# Side-chain replacements in a minibinder against an archaeal nucleotidyltransferase domain protein

Target, an archaeal polymerase beta nucleotidyltransferase domain-containing protein: MIRKLFNKEFPIKKTSMIKPKNIDINQKENIQKKLINILKNENNILFSYLHGSFLKEVFRDIDLGIFLDINLSKKKVLTYEISLEEKLSEVIPFPCDVRVINNAPLSFKFSVIKNGIILFSKDESKRSDFESLTFVKYHDFDFYRNRYLREAIGIKI

Starting minibinder, 64 residues: MSIEDVFREFLDKDDDVEAIEKVKIVMPEAKEFLKEFIIEVKKAGLSKSEKKVEILKLLNILDQ

Backbone model:
Amino acid sequence: MIRKLFNKEFPIKKTSMIKPKNIDINQKENIQKKLINILKNENNILFSYLHGSFLKEVFRDIDLGIFLDINLSKKKVLTYEISLEEKLSEVIPFPCDVRVINNAPLSFKFSVIKNGIILFSKDESKRSDFESLTFVKYHDFDFYRNRYLREAIGIKI
Amino acid sequence: MSIEDVFREFLDKDDDVEAIEKVKIVMPEAKEFLKEFIIEVKKAGLSKSEKKVEILKLLNILDQ
């Protein structure tokens, strides 16, 4: 039964070859405008970040962090991310990776805030609260993590 | 920790070894099937969006 379900339900797929891209700043700005237009039209997205390699010289995909004004079950979050990635693929000529960040791991949220840029925001008060809470929690976590690494393991921090 | 949490972490980290260890704890009754699934997903070279689709299919089967 498990082998039968596995073979029928989960066929092996080959991934399209995605080459790293180096596009100019005007092309990146045009892509950002298209991203903002699509994401702003989603009723439940309060704010979003662009992060990852698209902000660098060479990239393979576009990483998006989105914050929702509703709570979805874990499966519904995954379904929403897939659906939105499909909608983006109709307009954006690069693979998009959507991550709902409401309950993402602390280190991921910190990285998105620190290393990303704000794409748009419909509610700056909630965005400010999200960032402030993330920074406070990360500062406390990082202090004790660094002490442990230095004292227990001997890693220079 | 739920089975959904394990597969979200697998999506985020792409760490099959950790995911296999966690499925053995979280859902031991299906551990061999879930281990095989994780190995096949990693081996298939799927994009993250394709991995999300396969994981969603799996989670729907597990709810039955």

The site on the target includes a hydrophobic patch around Ile2, Leu5, Phe6 and Phe10, followed by a loop bearing Thr15. A target helix presents Leu78 and Ile82 among Lys74, Lys75, Glu81 and Glu85, and a strand adds Asp97 and Arg99.

All structures and effects on binding here are computed, not measured. Each variant is built on and compared with the incumbent, the best design so far.

## E50I and D63A

Problem: Do E50I and D63A leave the target bound more firmly than the starting design does?

Solution: No, far less firmly, by prediction. Binder Glu50 hydrogen-bonds to target Thr15, and binder Asp63 forms a salt bridge with target Lys75. Nonpolar replacements can do neither, which may explain the loss, though the variant has no reliable pose to inspect.

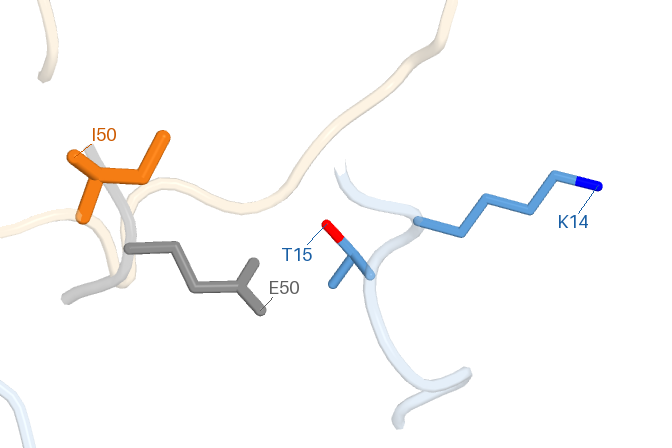
E50I overlaid on the incumbent's pose near target Lys14 and Thr15, with the old side chain gray, the new one orange and target residues blue. Throughout, dashed lines are the polar contacts of just the one model drawn; some don't hold up in repeat predictions, and the text doesn't count them.

## R8Y and K52N

Problem: Is R8Y with K52N positive, negative or null for affinity?

Solution: Strongly negative, the prediction says. Binder Lys52 lies against target Leu78 and Ile82, pairs with Glu81, Glu85 and Asp97, and hydrogen-bonds to the Val98 backbone. Binder Arg8 also pairs with target Glu81. The variant cannot be placed with confidence, plausibly because this acidic cluster loses positive partners.

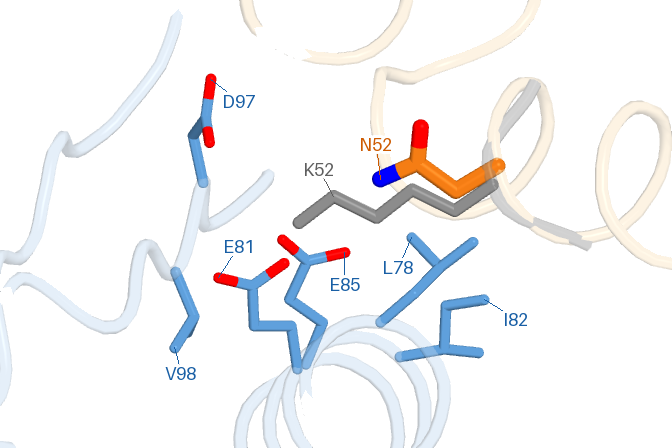
K52N among target Leu78, Glu81, Ile82, Glu85, Asp97 and Val98.

## F33L and L46P

Problem: Say we engineer F33L and L46P into the binder. Gain, loss or no real change?

Solution: A predicted loss. Binder Phe33 touches target Ile2 and Phe6, while the smaller leucine keeps only Ile2. In the binder's loop, Leu46 meets target Lys13, but proline meets Phe10. The binder shifts, making new contacts but losing the hydrogen bond to target Thr15 and some packing on Ile82. Either replacement could be responsible.

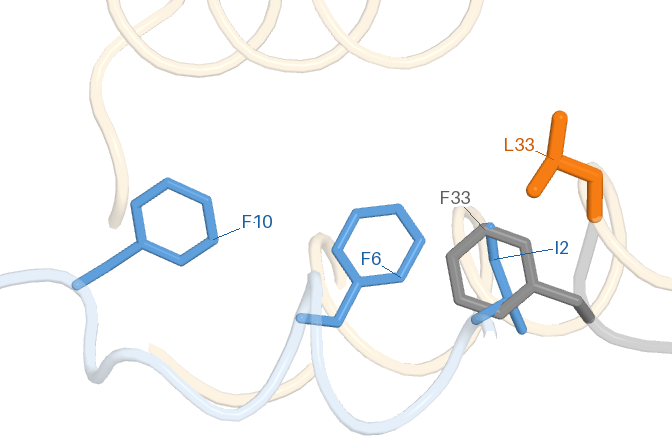
F33L beside target Ile2, Phe6 and Phe10.

## K57F and L59R

Problem: Would K57F and L59R tighten the hold on the target?

Solution: No, the predicted hold is much weaker, and no dependable pose emerges. Binder Lys57 has no lasting target contact, while Leu59 rests against target Lys75. Arginine could repel that lysine, but this pair cannot separate the two effects.

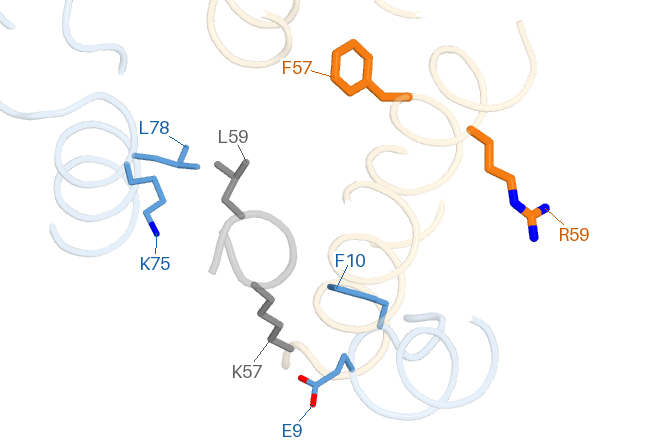
K57F and L59R overlaid on the incumbent's pose, with target Glu9, Phe10, Lys75 and Leu78.

## E50V

Problem: How would you rate E50V for affinity: positive, negative or null?

Solution: Negative, as modelled. Binder Glu50 hydrogen-bonds to target Thr15, whereas valine finds no steady partner. The target loop seems to reward a side chain that can reach it and accept a hydrogen bond.

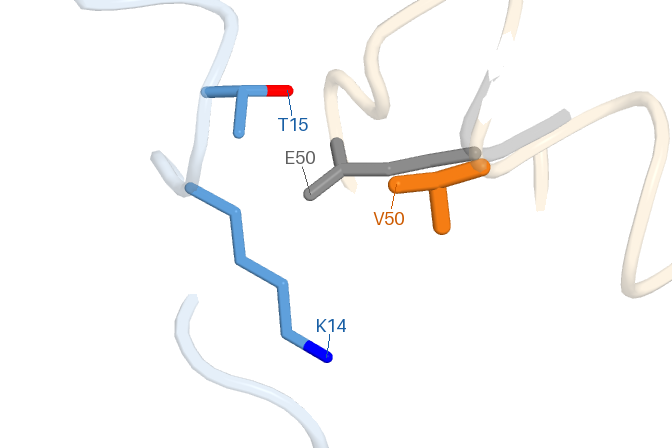
E50V near target Lys14 and Thr15.

## F33Y and L59E

Problem: Suppose the binder carries F33Y and L59E. Gain, loss or no real change?

Solution: A large computed loss. In the incumbent, Phe33 sits against target Ile2 and Phe6, and Leu59 against target Lys75. Both replacements add polarity, but without a trustworthy pose neither can be singled out.

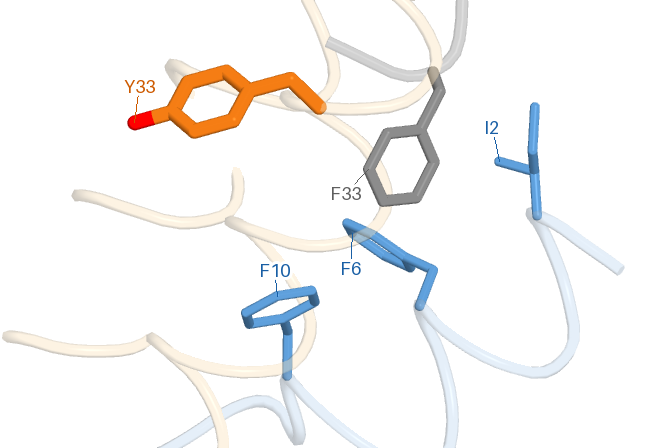
F33Y overlaid on the incumbent's pose, with target Ile2, Phe6 and Phe10.

## I55M

Problem: Does I55M hold the target more firmly than the incumbent?

Solution: No, less firmly in the prediction. Binder Ile55 only grazes target Leu78, and methionine makes no persistent contact. The branched isoleucine may support local packing better, though so faint a contact explains little.

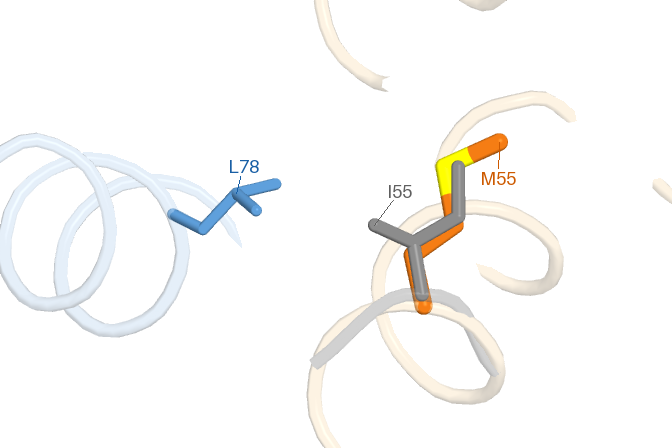
I55M near target Leu78.

## K57F

Problem: Is K57F alone positive, negative or null for affinity?

Solution: Predicted to be strongly negative. Binder Lys57 has no steady target partner and the variant's placement is uncertain, so contacts offer no explanation. K57F is nonetheless enough to cause a large loss without L59R.

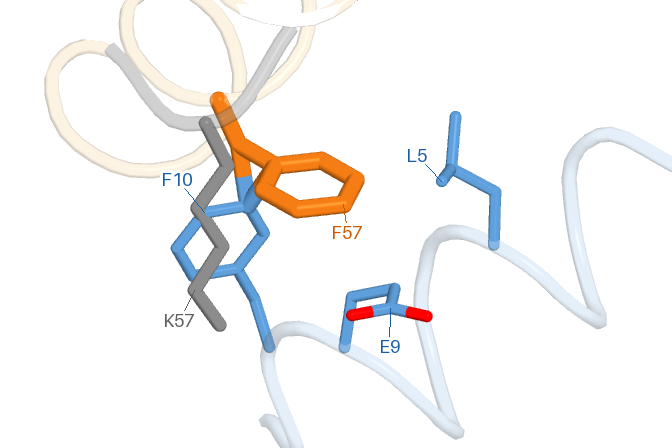
K57F with target Leu5, Glu9 and Phe10.

## F37M

Problem: Say we introduce F37M. Gain, loss or no real change?

Solution: No real change in predicted binding. Binder Phe37 covers target Phe6 and Phe10, and methionine retains only Phe6. A flexible hydrophobic side chain apparently suffices here.

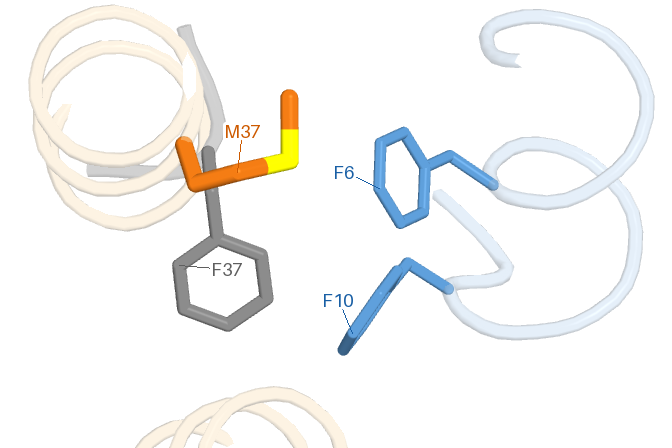
F37M beside target Phe6 and Phe10.

## F37Y and L58M

Problem: Is the target bound more firmly with F37Y and L58M?

Solution: No, about as firmly, as computed. Binder Tyr37 keeps target Phe10 but leaves Phe6, and binder Glu40 gains contact with Phe10, perhaps compensating. Neither leucine nor methionine at binder position 58 steadily touches the target. The starting design remains the incumbent.

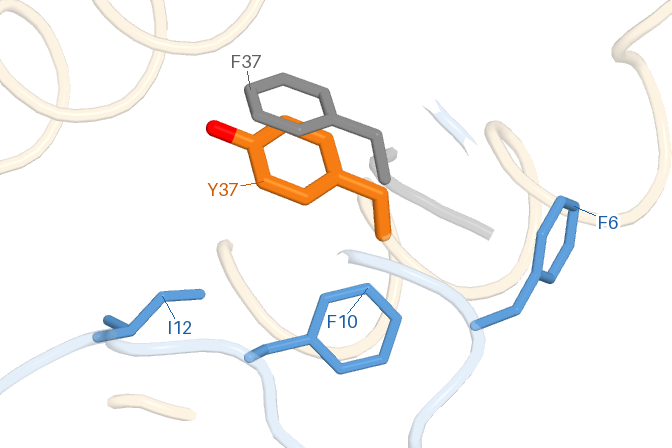
F37Y with target Phe6, Phe10 and Ile12.

## S47T and L58I

Problem: How do S47T and L58I rate for affinity: positive, negative or null?

Solution: Positive, by prediction, and both pass into the new incumbent. Binder loop residue 47 just brushes target Thr15 before and after, and helix residue 58 still lacks a steady contact. The contacts do not explain the gain, although either branched side chain might adjust the binder's own packing.

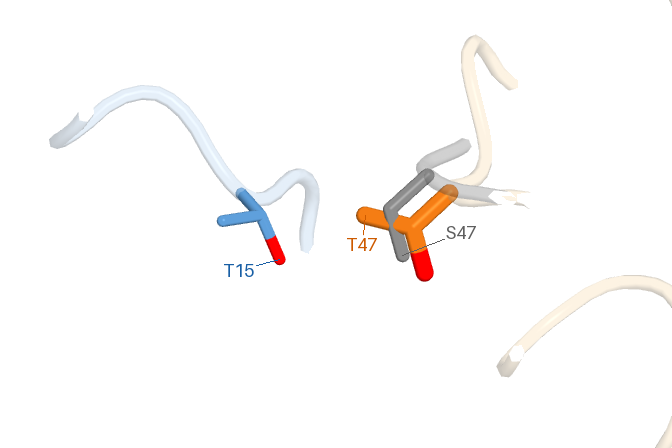
S47T near target Thr15.

## D15Y and V41L

Problem: Suppose we add D15Y and V41L. Gain, loss or no real change?

Solution: No real change is predicted, and neither is kept. Binder position 15 engages the target with neither side chain. Binder Leu41, longer than valine, just reaches target Ile12, while binder Phe37 loses target Phe6. These small differences may cancel.

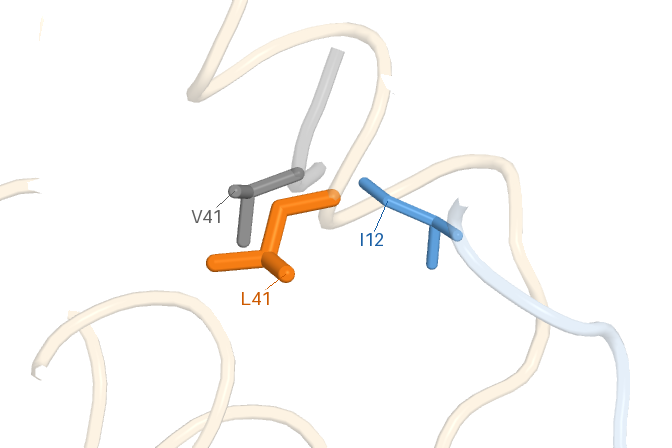
V41L near target Ile12.

## E36Q and K48E

Problem: Do E36Q and K48E give a firmer grip than the incumbent's?

Solution: No, the modelled grip is far weaker. Binder Lys48 forms a salt bridge with target Asp97, and glutamate puts a like charge there instead. Binder Lys52 also loses its packing against target Glu85. Binder Gln36 gains a contact with target Phe6 that Glu36 lacks. Repulsion is the likeliest cause, though K48E is not tested alone.

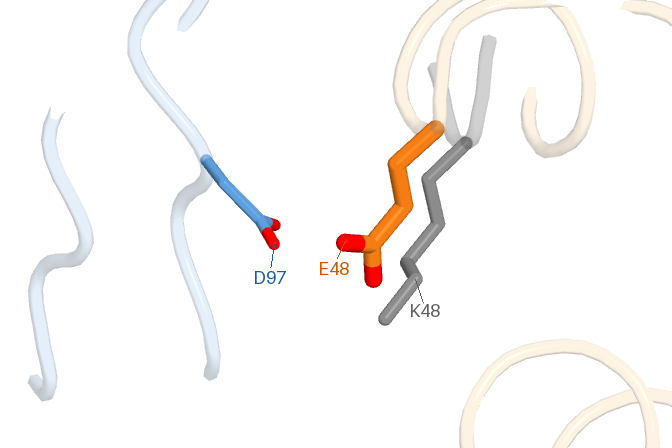
K48E beside target Asp97.

## I25E

Problem: Is I25E positive, negative or null for affinity?

Solution: Positive, as computed, so it joins the incumbent. Neither side chain at binder position 25 steadily contacts the target. Elsewhere, binder Phe33 and Ile61 gain target Leu5, while binder Phe37 loses target Phe6. The benefit may be indirect, through how the binder settles on the hydrophobic patch.

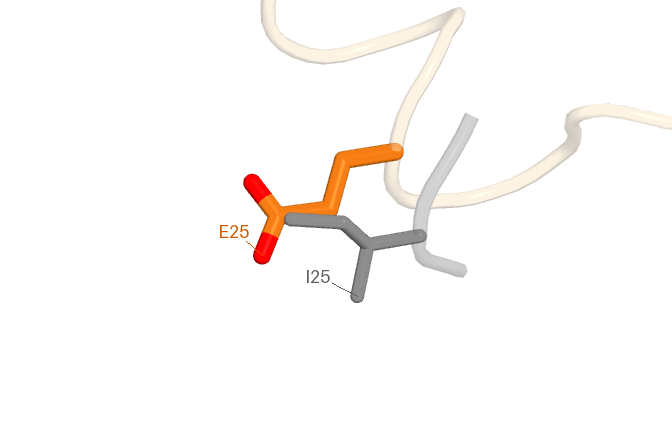
I25E, with no target residue near enough to draw.

## R8Q and E40Q

Problem: Say we build in R8Q and E40Q. Gain, loss or no real change?

Solution: A loss is predicted. Binder Gln8 still lies against target Arg99 but lacks arginine's salt bridge to Glu81. Binder residue 40 skims target Ile12 either way. This suggests that the bridge outweighs any repulsion between the arginines, although E40Q may contribute.

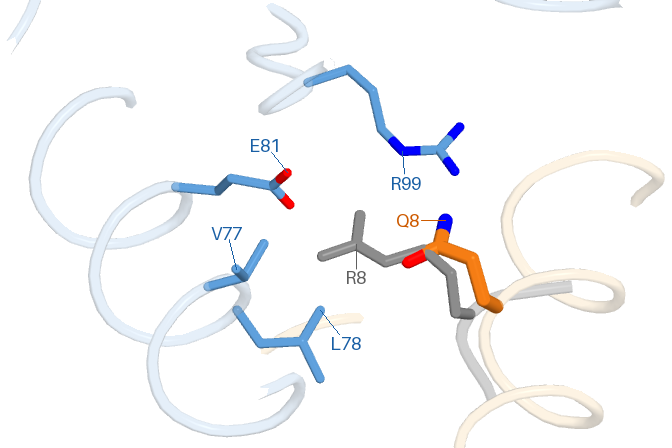
R8Q with target Val77, Leu78, Glu81 and Arg99.

## D5E and R8G

Problem: Would D5E and R8G leave the target more firmly bound?

Solution: No, predicted binding is much weaker, with no convincing pose. Binder Asp5 pairs with target Lys74, and glutamate preserves that charge. Replacing binder Arg8 with glycine removes the bridge to target Glu81 and may loosen the binder's first helix, making it the likelier, though unproven, cause.

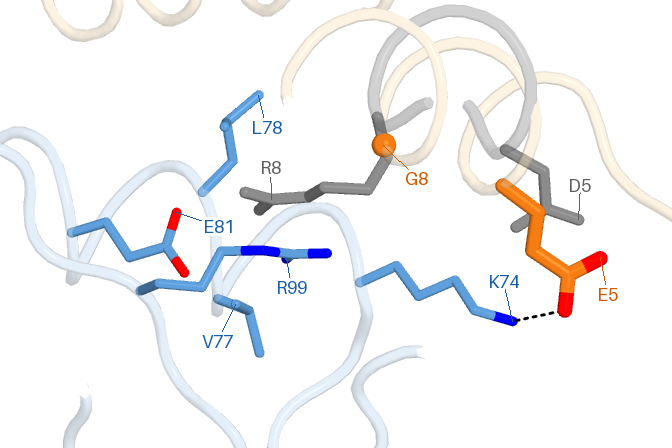
D5E and R8G with target Lys74, Val77, Leu78, Glu81 and Arg99.

## R8E

Problem: How would you rate R8E: positive, negative or null?

Solution: Strongly negative for computed affinity. Binder residue 8 trades its bridge to target Glu81 for one to Lys74, and binder Asp5 stops packing against that lysine. New contacts with target Met1, Lys4 and Pro105 do not compensate. This isolated replacement supports a preference for positive charge here.

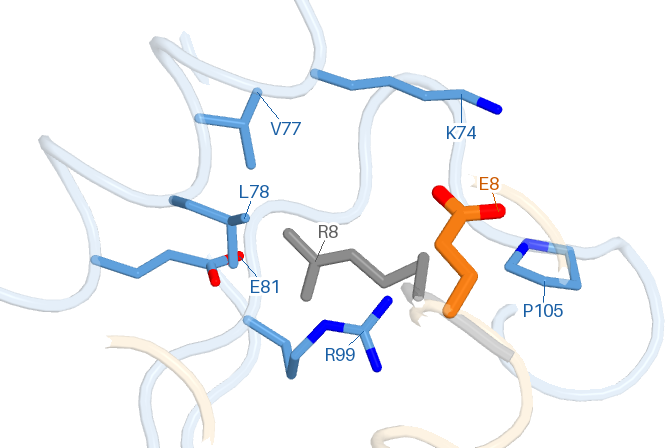
R8E with target Lys74, Glu81, Arg99 and Pro105.

## F33Y and N60D

Problem: Suppose we make F33Y and N60D. Gain, loss or no real change?

Solution: A predicted gain, and both are kept. Binder Asn60 hydrogen-bonds to target Lys75, and aspartate turns this into a salt bridge. The binder's ring at position 33 moves from target Leu5 and Phe10 to Phe6 and Phe10, and binder Leu62 also gains Phe6. Either replacement could help. Tyrosine is tolerated here, so the earlier loss with F33Y may reflect L59E or the different background.

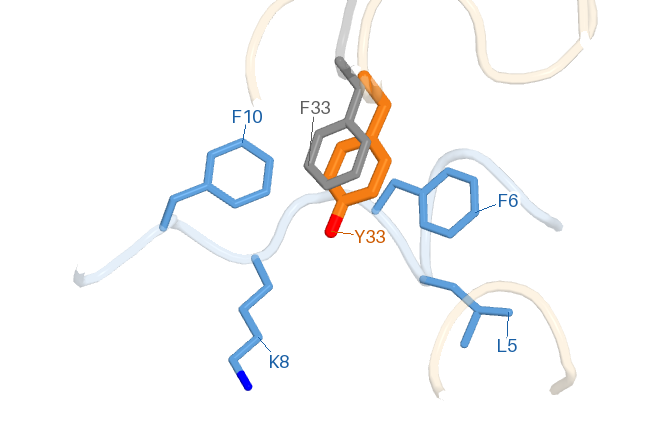
F33Y with target Leu5, Phe6, Lys8 and Phe10.

## S47T, L58I, I25E, F33Y and N60D together

The best design carries these replacements and is predicted to bind far better than the start, with a confidently modelled interface.

Its sequence: MSIEDVFREFLDKDDDVEAIEKVKEVMPEAKEYLKEFIIEVKKAGLTKSEKKVEILKILDILDQ

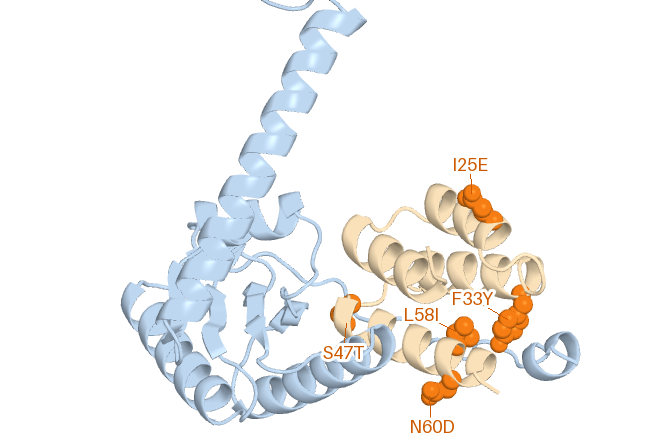
The whole final complex, with the target pale blue, the binder pale orange and side chains that differ from the start as orange spheres.

## What this target wants

The predictions favor matched charges. Binder Arg8, Lys48 and Lys52 face the target's acidic Glu81, Glu85 and Asp97, while binder Asp5, Asp12, Asp60 and Asp63 meet its basic Lys74, Arg99 and Lys75. Binder Glu50 supplies a hydrogen-bond acceptor for target Thr15.

They also favor hydrophobic cover. Binder Val53 and Leu56 lie along the target helix, and an aromatic ring at binder position 33 joins Ile58, Ile61 and Leu62 on the patch around target Phe6 and Phe10. Binder position 37 accepts phenylalanine, methionine or tyrosine. Binder Glu25 and the Thr47 and Ile58 pair are favored for less clear reasons.

The predictions argue against neutralizing or reversing the binder's positive charges at the acidic cluster, and against a nonpolar residue at its position 50, methionine at 55 or phenylalanine at 57.